Mutating a minibinder against an organic hydroperoxide resistance regulator

The starting design is a 64-residue minibinder that lays two helices against the organic hydroperoxide resistance transcriptional regulator from Alphaproteobacteria. All structures and binding outcomes described here come from computational prediction, and none is a measurement.

Target sequence: MTKADTPSPEELMKLDNFLCFAIYSANHAFTRVYKPLLDELDLTYPQYLVMVVLWEKDDQTVGSLGEKLFLESSTLTPMLKRLEAIGYISRIRDRADERQVRVRLTETGRALKAKASTVPCGILDATGMQPAEIGRLKQEIVALRASLLR

Starting design: LGFLFFFLRFLLRMRNQTTDPEDRAYYSDKIEEVKEMYREEAPFYGYDAEEEIRRIEEEEAAAQ

Co-folded model of the target and the binder:
Amino acid sequence: MTKADTPSPEELMKLDNFLCFAIYSANHAFTRVYKPLLDELDLTYPQYLVMVVLWEKDDQTVGSLGEKLFLESSTLTPMLKRLEAIGYISRIRDRADERQVRVRLTETGRALKAKASTVPCGILDATGMQPAEIGRLKQEIVALRASLLR
Amino acid sequence: LGFLFFFLRFLLRMRNQTTDPEDRAYYSDKIEEVKEMYREEAPFYGYDAEEEIRRIEEEEAAAQ
């Protein structure tokens, strides 16, 4: 990078130059695409992610879900109570450690997976990107997250 | 939740510190853009955008 390419201090203070804002605003754009799809499932986006994790592997502790979703238990608990009230999951004390809560799909929650199968396709179509482009972008974002979490 | 609302806090502070009218207009436009993003996503994430925006604006006004 030449000196002519170096942003001025004032340019660095503009929100449009913030990497974190680029990531946030891209995520916000995903929200606009996800909303009509998830409204048909009666799910918020964080609730949808919980369901995705359970569809991959049912019967997990609240702590394990938090780890996989990068969320604290205090943030997860209200979401899980809502999902239980809707009837998609049940929360059960862990038989081996009563301090822990296990989360399991109900029959209705398992059946929801089939109805949710259109969501990944709708997201892919909205990006307008080829699969290889998505894979490269995902790898870069995952590498960034790993670096920020060291 | 603190970092989520960082962008609104940042823009309010920058506008408060800026006297140039064109720069102030830029920050004001971005403030409204960010507020609208919070409003759109709030039901999706389960928070009250208007309450959070009001709280942030009051905190930044008190900090002047």

The binder's first helix is greasy where it meets the target. Its Phe7 rests against target Leu15, Cys20, Phe21 and Tyr24, while its Phe6, Phe10, Leu11 and Met14 cover target Met13, Leu15 and Phe18. The second helix is more polar: binder Asp23, Lys30 and Glu40 form salt bridges with target Lys14, Asp16 and Arg32, respectively. Further along, binder Phe44 and Tyr45 reach target Thr31 and Pro46. Each round mutates the best design so far, called the incumbent, and is compared with it.

Round 1. Mutating phenylalanine 7 to lysine and phenylalanine 44 to tyrosine is predicted to be deleterious. No reliable bound arrangement emerges. Tyr44 only adds a hydroxyl to the ring beside target Thr31, whereas Lys7 brings a charge to the largely nonpolar patch around target Leu15 and Phe21. The lysine is the likelier cause, though the mutations are not tested separately.

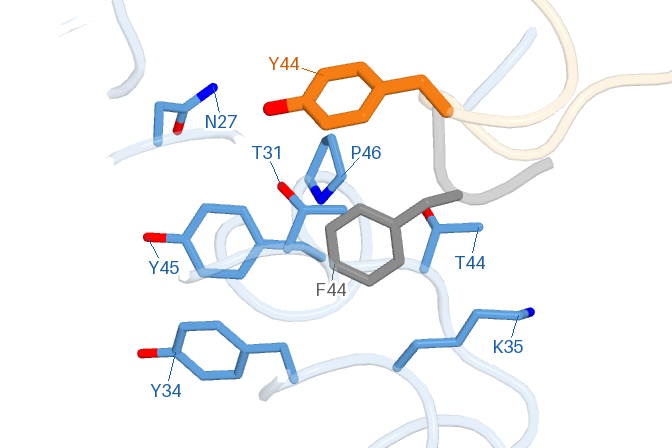
Binder phenylalanine 44 to tyrosine near target Thr31, Thr44 and Pro46, with the old side chain gray, the new one orange and target residues blue. In every panel, a dashed line is a polar contact in that particular model; the description keeps to bonds found in a majority of the models.

Round 2. With phenylalanine 7 to methionine and leucine 11 to methionine, the design ranks lower. Both original side chains touch target Leu15, and the variant cannot be placed with confidence. Methionine is hydrophobic too, so the inference is that shape matters: a flexible chain may be a poor substitute for the flat ring of Phe7.

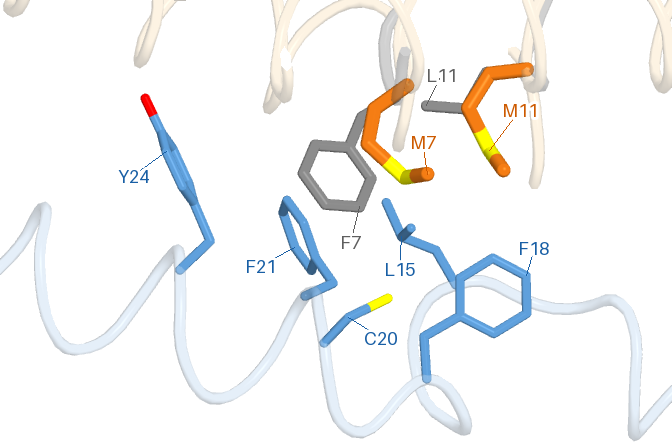
Binder phenylalanine 7 and leucine 11, each to methionine, beside target Leu15, Cys20, Phe21 and Tyr24.

Round 3. The pair phenylalanine 3 to proline and phenylalanine 44 to leucine ranks much higher and becomes the incumbent. Position 3 has no consistent target contact before or after. Leu44 keeps target Thr31 and adds Thr44 and Pro46, while binder Tyr45 gains target Met79. An unfavorable approach between binder Asp23 and target Glu10 also disappears. Better seating of the second helix is a plausible explanation, although proline, often tolerated in a helix's first turn, may contribute.

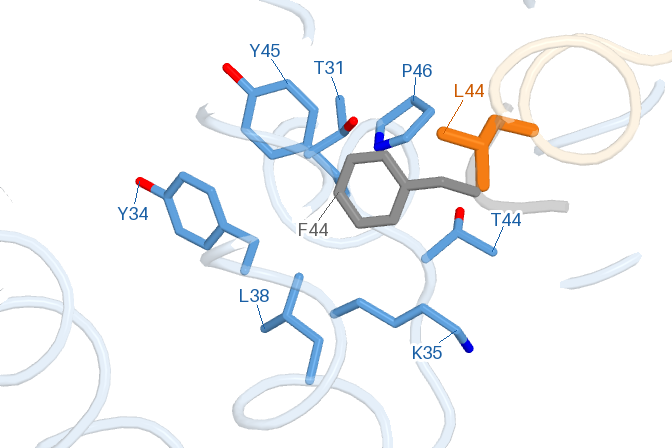
Binder phenylalanine 44 to leucine among target Thr31, Thr44, Tyr45 and Pro46.

Round 4. Changing aspartate 23 to phenylalanine and methionine 37 to arginine is predicted to be strongly deleterious. The modelled complex becomes uncertain. Phenylalanine cannot replace the salt bridge to target Lys14, and arginine puts a charge where methionine lies against target Phe21, Tyr24 and His28. Either could account for the loss.

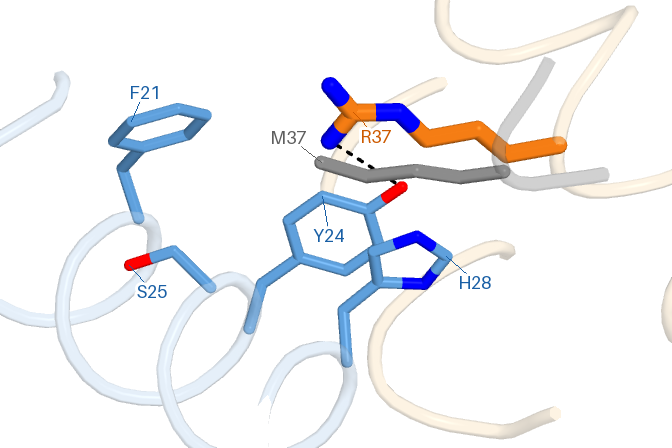
Binder methionine 37 to arginine beside target Phe21, Tyr24, Ser25 and His28.

Round 5. Leucine 11 to alanine, together with leucine 44 to tryptophan, is predicted to be highly beneficial, and both are carried forward. Ala11 only grazes target Leu15. Trp44 retains the leucine's contacts, adds target Tyr45 and makes a backbone hydrogen bond with target Arg82. Binder Pro3 and Leu4 now meet target Tyr24 as binder Met37 and Tyr38 leave it, and binder Lys30 reaches target Leu15. The broad indole probably covers its site better, but the smaller residue at 11 may also let the helices resettle.

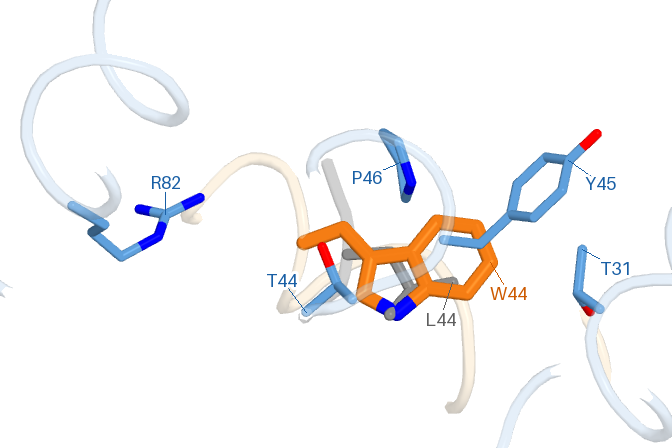
Binder leucine 44 to tryptophan with target Thr31, Thr44, Tyr45, Pro46 and Arg82.

Round 6. Tyrosine 26 to phenylalanine and glutamate 41 to aspartate leave the design ranked far lower. No dependable complex is found. In the incumbent, Tyr26 hydrogen-bonds to target Asp16 and the backbone of Leu15 and Asp16, while Glu41 bonds to target Tyr24 and His28. Removing a hydroxyl and shortening an acid look conservative, but both may break bonds that need exact reach.

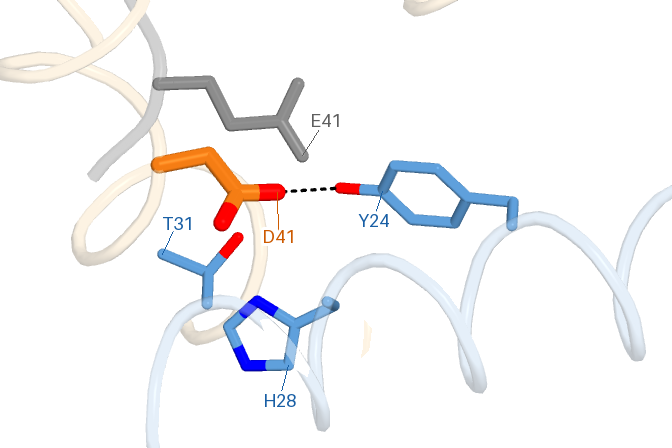
Binder glutamate 41 to aspartate near target Tyr24, His28 and Thr31.

Round 7. Mutating phenylalanine 10 to proline and methionine 14 to leucine has a large deleterious predicted effect. Leu14 sits more closely against target Met13, but Pro10 gives up the ring's contacts with target Met13, Leu15 and Phe18, and binder Leu4 leaves target Tyr24. Unlike Pro3, this proline falls well inside the helix, where its lack of an amide hydrogen probably disturbs the fold.

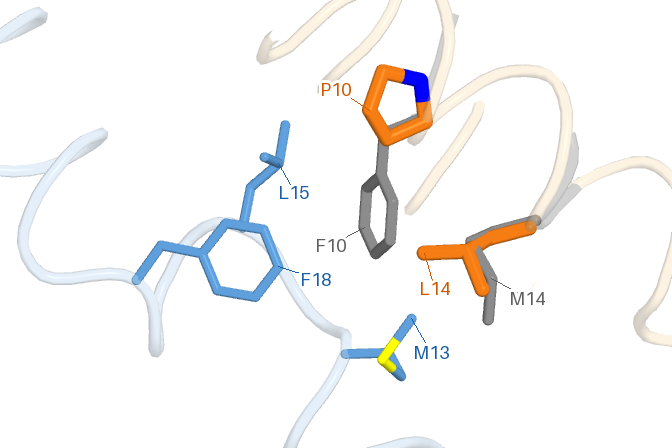
Binder phenylalanine 10 to proline and methionine 14 to leucine beside target Met13, Leu15 and Phe18.

Round 8. A variant with threonine 18 to valine and tyrosine 26 to valine ranks much lower. Thr18, in a binder loop, has only a glancing contact with target Glu10 to lose. Val26 loses the tyrosine's whole hold on target Lys14, Leu15 and Asp16, and the salt bridge from binder Asp23 goes too. Valine seems too short, and it has no group with which to hydrogen-bond.

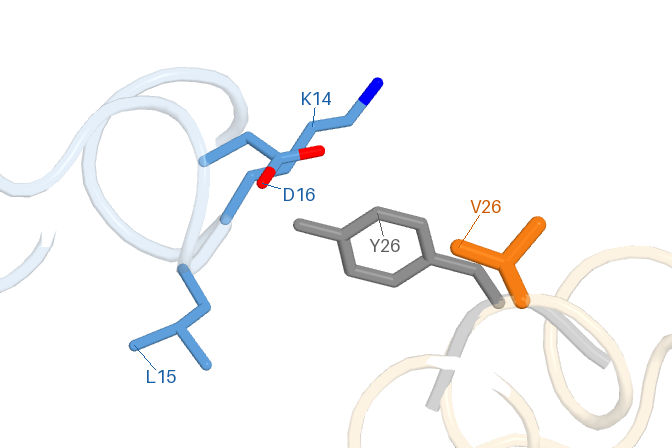
Binder tyrosine 26 to valine opposite target Lys14, Leu15 and Asp16.

Round 9. Phenylalanine 10 to histidine, with tyrosine 38 to leucine, is predicted to be beneficial, making this the new incumbent. His10 still lies against target Leu15 and Phe18 and now hydrogen-bonds to the backbone of target Met13, although binder Lys30 slips off Leu15. A ring that also offers a polar atom appears to suit this spot. Neither residue at 38 has a lasting target contact, but an indirect contribution remains possible.

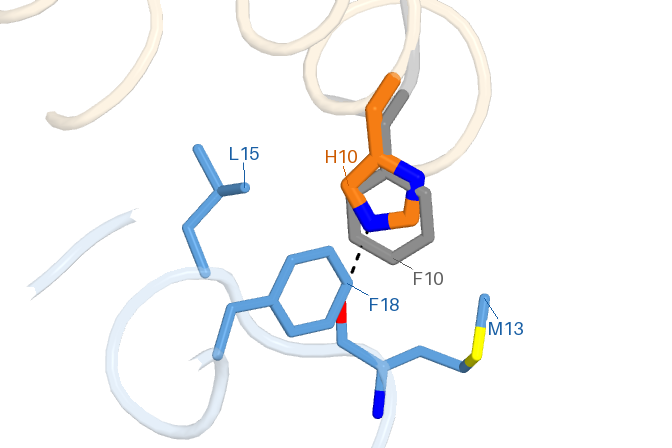
Binder phenylalanine 10 to histidine with target Met13, Leu15 and Phe18.

Round 10. Methionine 37 to tryptophan and glutamate 41 to arginine rank far lower. The contacts do not explain this. Trp37 keeps target Phe21, Ser25 and His28 and adds Tyr24, while Arg41 keeps the glutamate's hydrogen-bond partners and adds target Asn27. Crowding or the reversed charge may be responsible; evidently more contacts need not mean a better design.

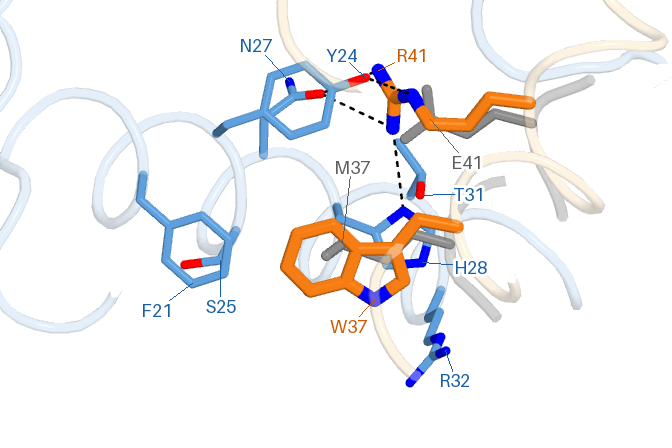
Binder methionine 37 to tryptophan and glutamate 41 to arginine near target Phe21, Tyr24, Asn27 and His28.

Round 11. The combination of histidine 10 to glutamine and methionine 37 to leucine is predicted to be very deleterious. The binder has no trustworthy placement. Glutamine can hydrogen-bond but offers no ring to target Leu15 and Phe18, and branched leucine may not fit as methionine does among target Phe21, Ser25 and His28.

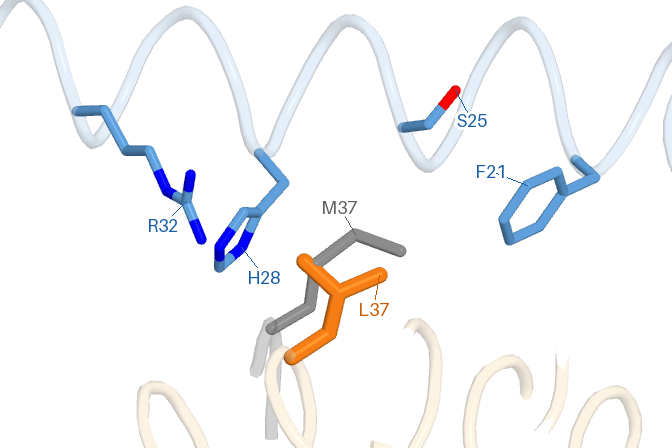
Binder methionine 37 to leucine beside target Phe21, Ser25, His28 and Arg32.

Round 12. With glutamate 41 to tryptophan and tyrosine 45 to lysine, the design ranks much lower. Its binding mode is unresolved. Tryptophan removes the carboxylate that bonds to target Tyr24 and His28, and lysine replaces a ring resting on target Pro46, Thr75 and Met79. Both are plausible chemical mismatches.

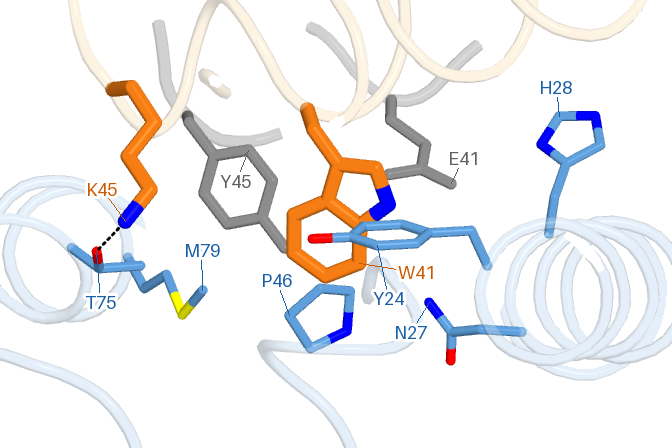
Binder glutamate 41 to tryptophan and tyrosine 45 to lysine near target Tyr24, His28, Pro46 and Met79.

Round 13. Changing tyrosine 26 to methionine and glutamate 40 to lysine is predicted to be severely deleterious. The prediction settles on no credible complex. Methionine, like phenylalanine and valine, lacks the hydroxyl for bonding around target Asp16. Glu40 bonds to target His28 and pairs with Arg32, which would be expected to repel a lysine.

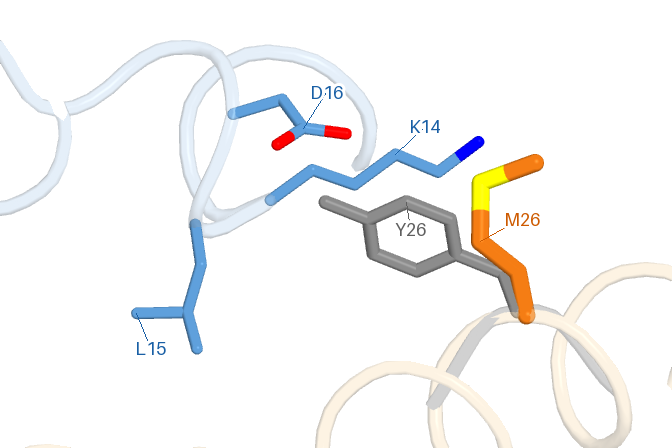
Binder tyrosine 26 to methionine, with the variant laid onto the earlier design's pose beside target Lys14, Leu15 and Asp16.

Round 14. Leucine 1 to methionine and tyrosine 27 to methionine rank lower. Direct contacts hardly change: position 1 still brushes target Tyr24, and position 27 still meets target Lys14. However, binder Tyr26 loses its bond to the backbone of target Leu15, suggesting that the ring at 27 helps position its neighbor.

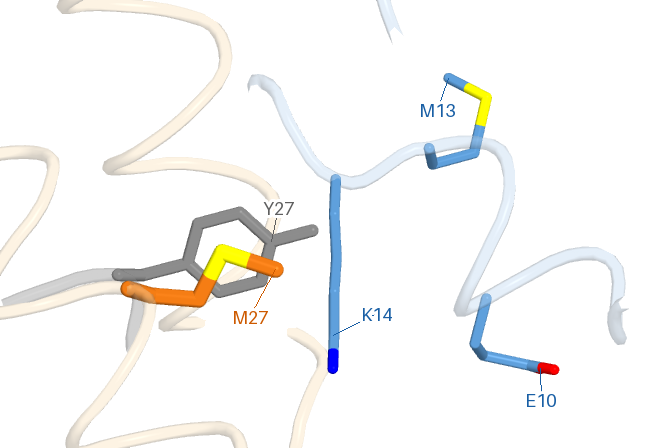
Binder tyrosine 27 to methionine near target Glu10, Met13 and Lys14.

Round 15. The mutations tyrosine 27 to arginine and glutamate 33 to tyrosine are predicted to be strongly deleterious. Arg27 trades contact with target Lys14 for a hydrogen bond to the backbone of Met13, and Tyr33 settles against target Phe21 and Ser25. Meanwhile binder Asp23 loses its salt bridge, and binder Tyr26 again loses the Leu15 bond. Removing Tyr27 may loosen this region, perhaps more so with a positive charge near Lys14.

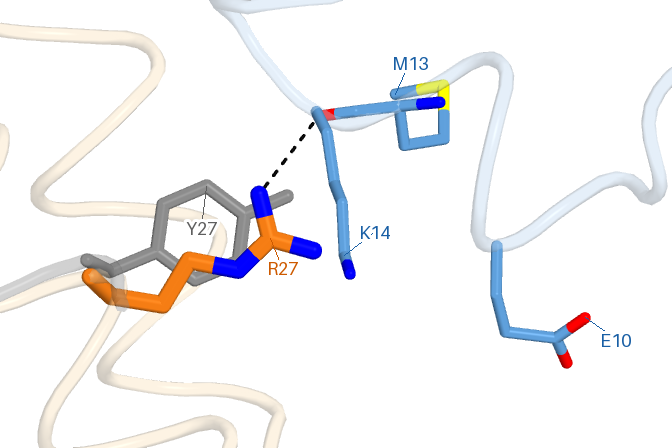
Binder tyrosine 27 to arginine near target Glu10, Met13 and Lys14.

Round 16. Phenylalanine 7 to methionine, paired with tryptophan 44 to glutamine, ranks far lower. Met7 keeps target Leu15, Cys20 and Phe21 but misses Tyr24. Gln44 keeps target Thr44 and Pro46 but misses Thr31 and Tyr45. Both sites probably suffer from reduced nonpolar coverage.

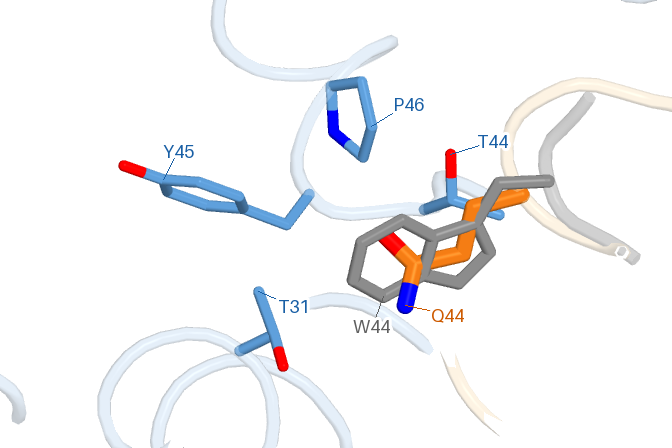
Binder tryptophan 44 to glutamine among target Thr31, Thr44, Tyr45 and Pro46.

Round 17. Mutating leucine 4 to phenylalanine and lysine 30 to methionine carries a large deleterious effect in the prediction. No convincing docked structure results. Methionine cannot form the lysine's salt bridge with target Asp16, and phenylalanine may be too bulky where leucine meets target Tyr24.

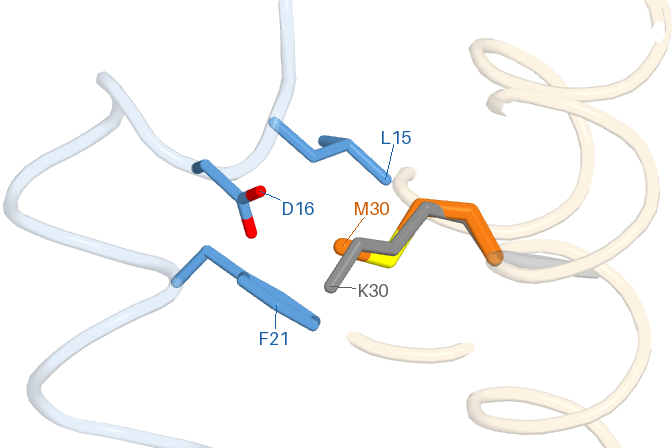
Binder lysine 30 to methionine near target Leu15, Asp16 and Phe21.

Round 18. With phenylalanine 7 to tyrosine and glutamate 41 to aspartate, the design ranks much lower. Tyr7 preserves the ring's contacts and adds hydrogen bonds to the backbone of target Cys20 and Phe21. Asp41 bonds only to target His28, losing Tyr24 entirely. As in round 6, the shorter acid is suspect, though burying the new hydroxyl may also cost more than its bonds repay.

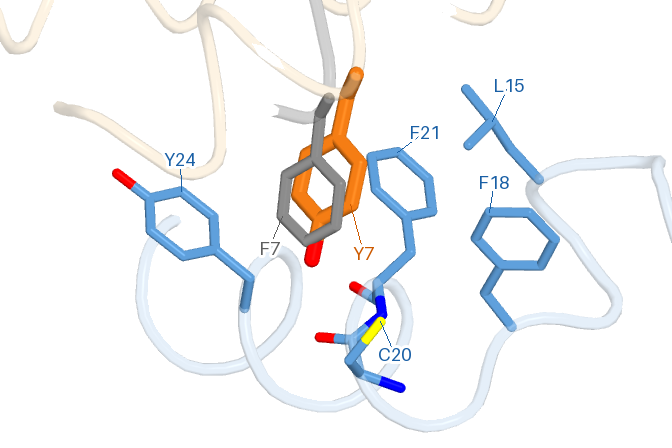
Binder phenylalanine 7 to tyrosine with target Leu15, Phe18, Cys20, Phe21 and Tyr24.

The best design overall is the incumbent from round 9. It carries Pro3, His10, Ala11, Leu38 and Trp44, ranks far higher than the start and has a confidently predicted interface.

Final design: LGPLFFFLRHALRMRNQTTDPEDRAYYSDKIEEVKEMLREEAPWYGYDAEEEIRRIEEEEAAAQ

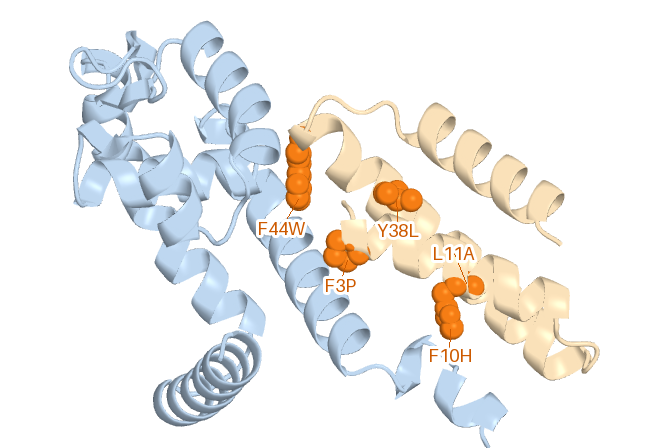
The whole final complex, with the target pale blue, the binder pale orange and side chains that differ from the start as orange spheres.

Because mutations come in pairs, preferences at single positions remain inferences. The predictions favor nonpolar coverage at both ends of the site. At one end, binder Phe7 fits the patch formed by target Leu15, Cys20, Phe21 and Tyr24, with small Ala11 nearby and His10 offering both a ring and a backbone hydrogen bond. At the other, a large hydrophobic residue at binder position 44, best tryptophan, covers target Thr31, Thr44, Tyr45 and Pro46, while binder Tyr45 extends toward target Met79. Between them, flexible, unbranched binder Met37 suits target Phe21, Ser25 and His28.

The predictions also favor precisely matched polar groups: binder Tyr26, supported by Tyr27, against target Lys14 to Asp16; binder Asp23, Lys30 and Glu40 opposite target Lys14, Asp16 and Arg32; and the full length of binder Glu41 for target Tyr24 and His28. They argue against removing or reversing these charges, dropping the hydroxyl at 26, putting charges into the nonpolar patches, placing proline deep in a helix and adding bulk merely to gain contacts.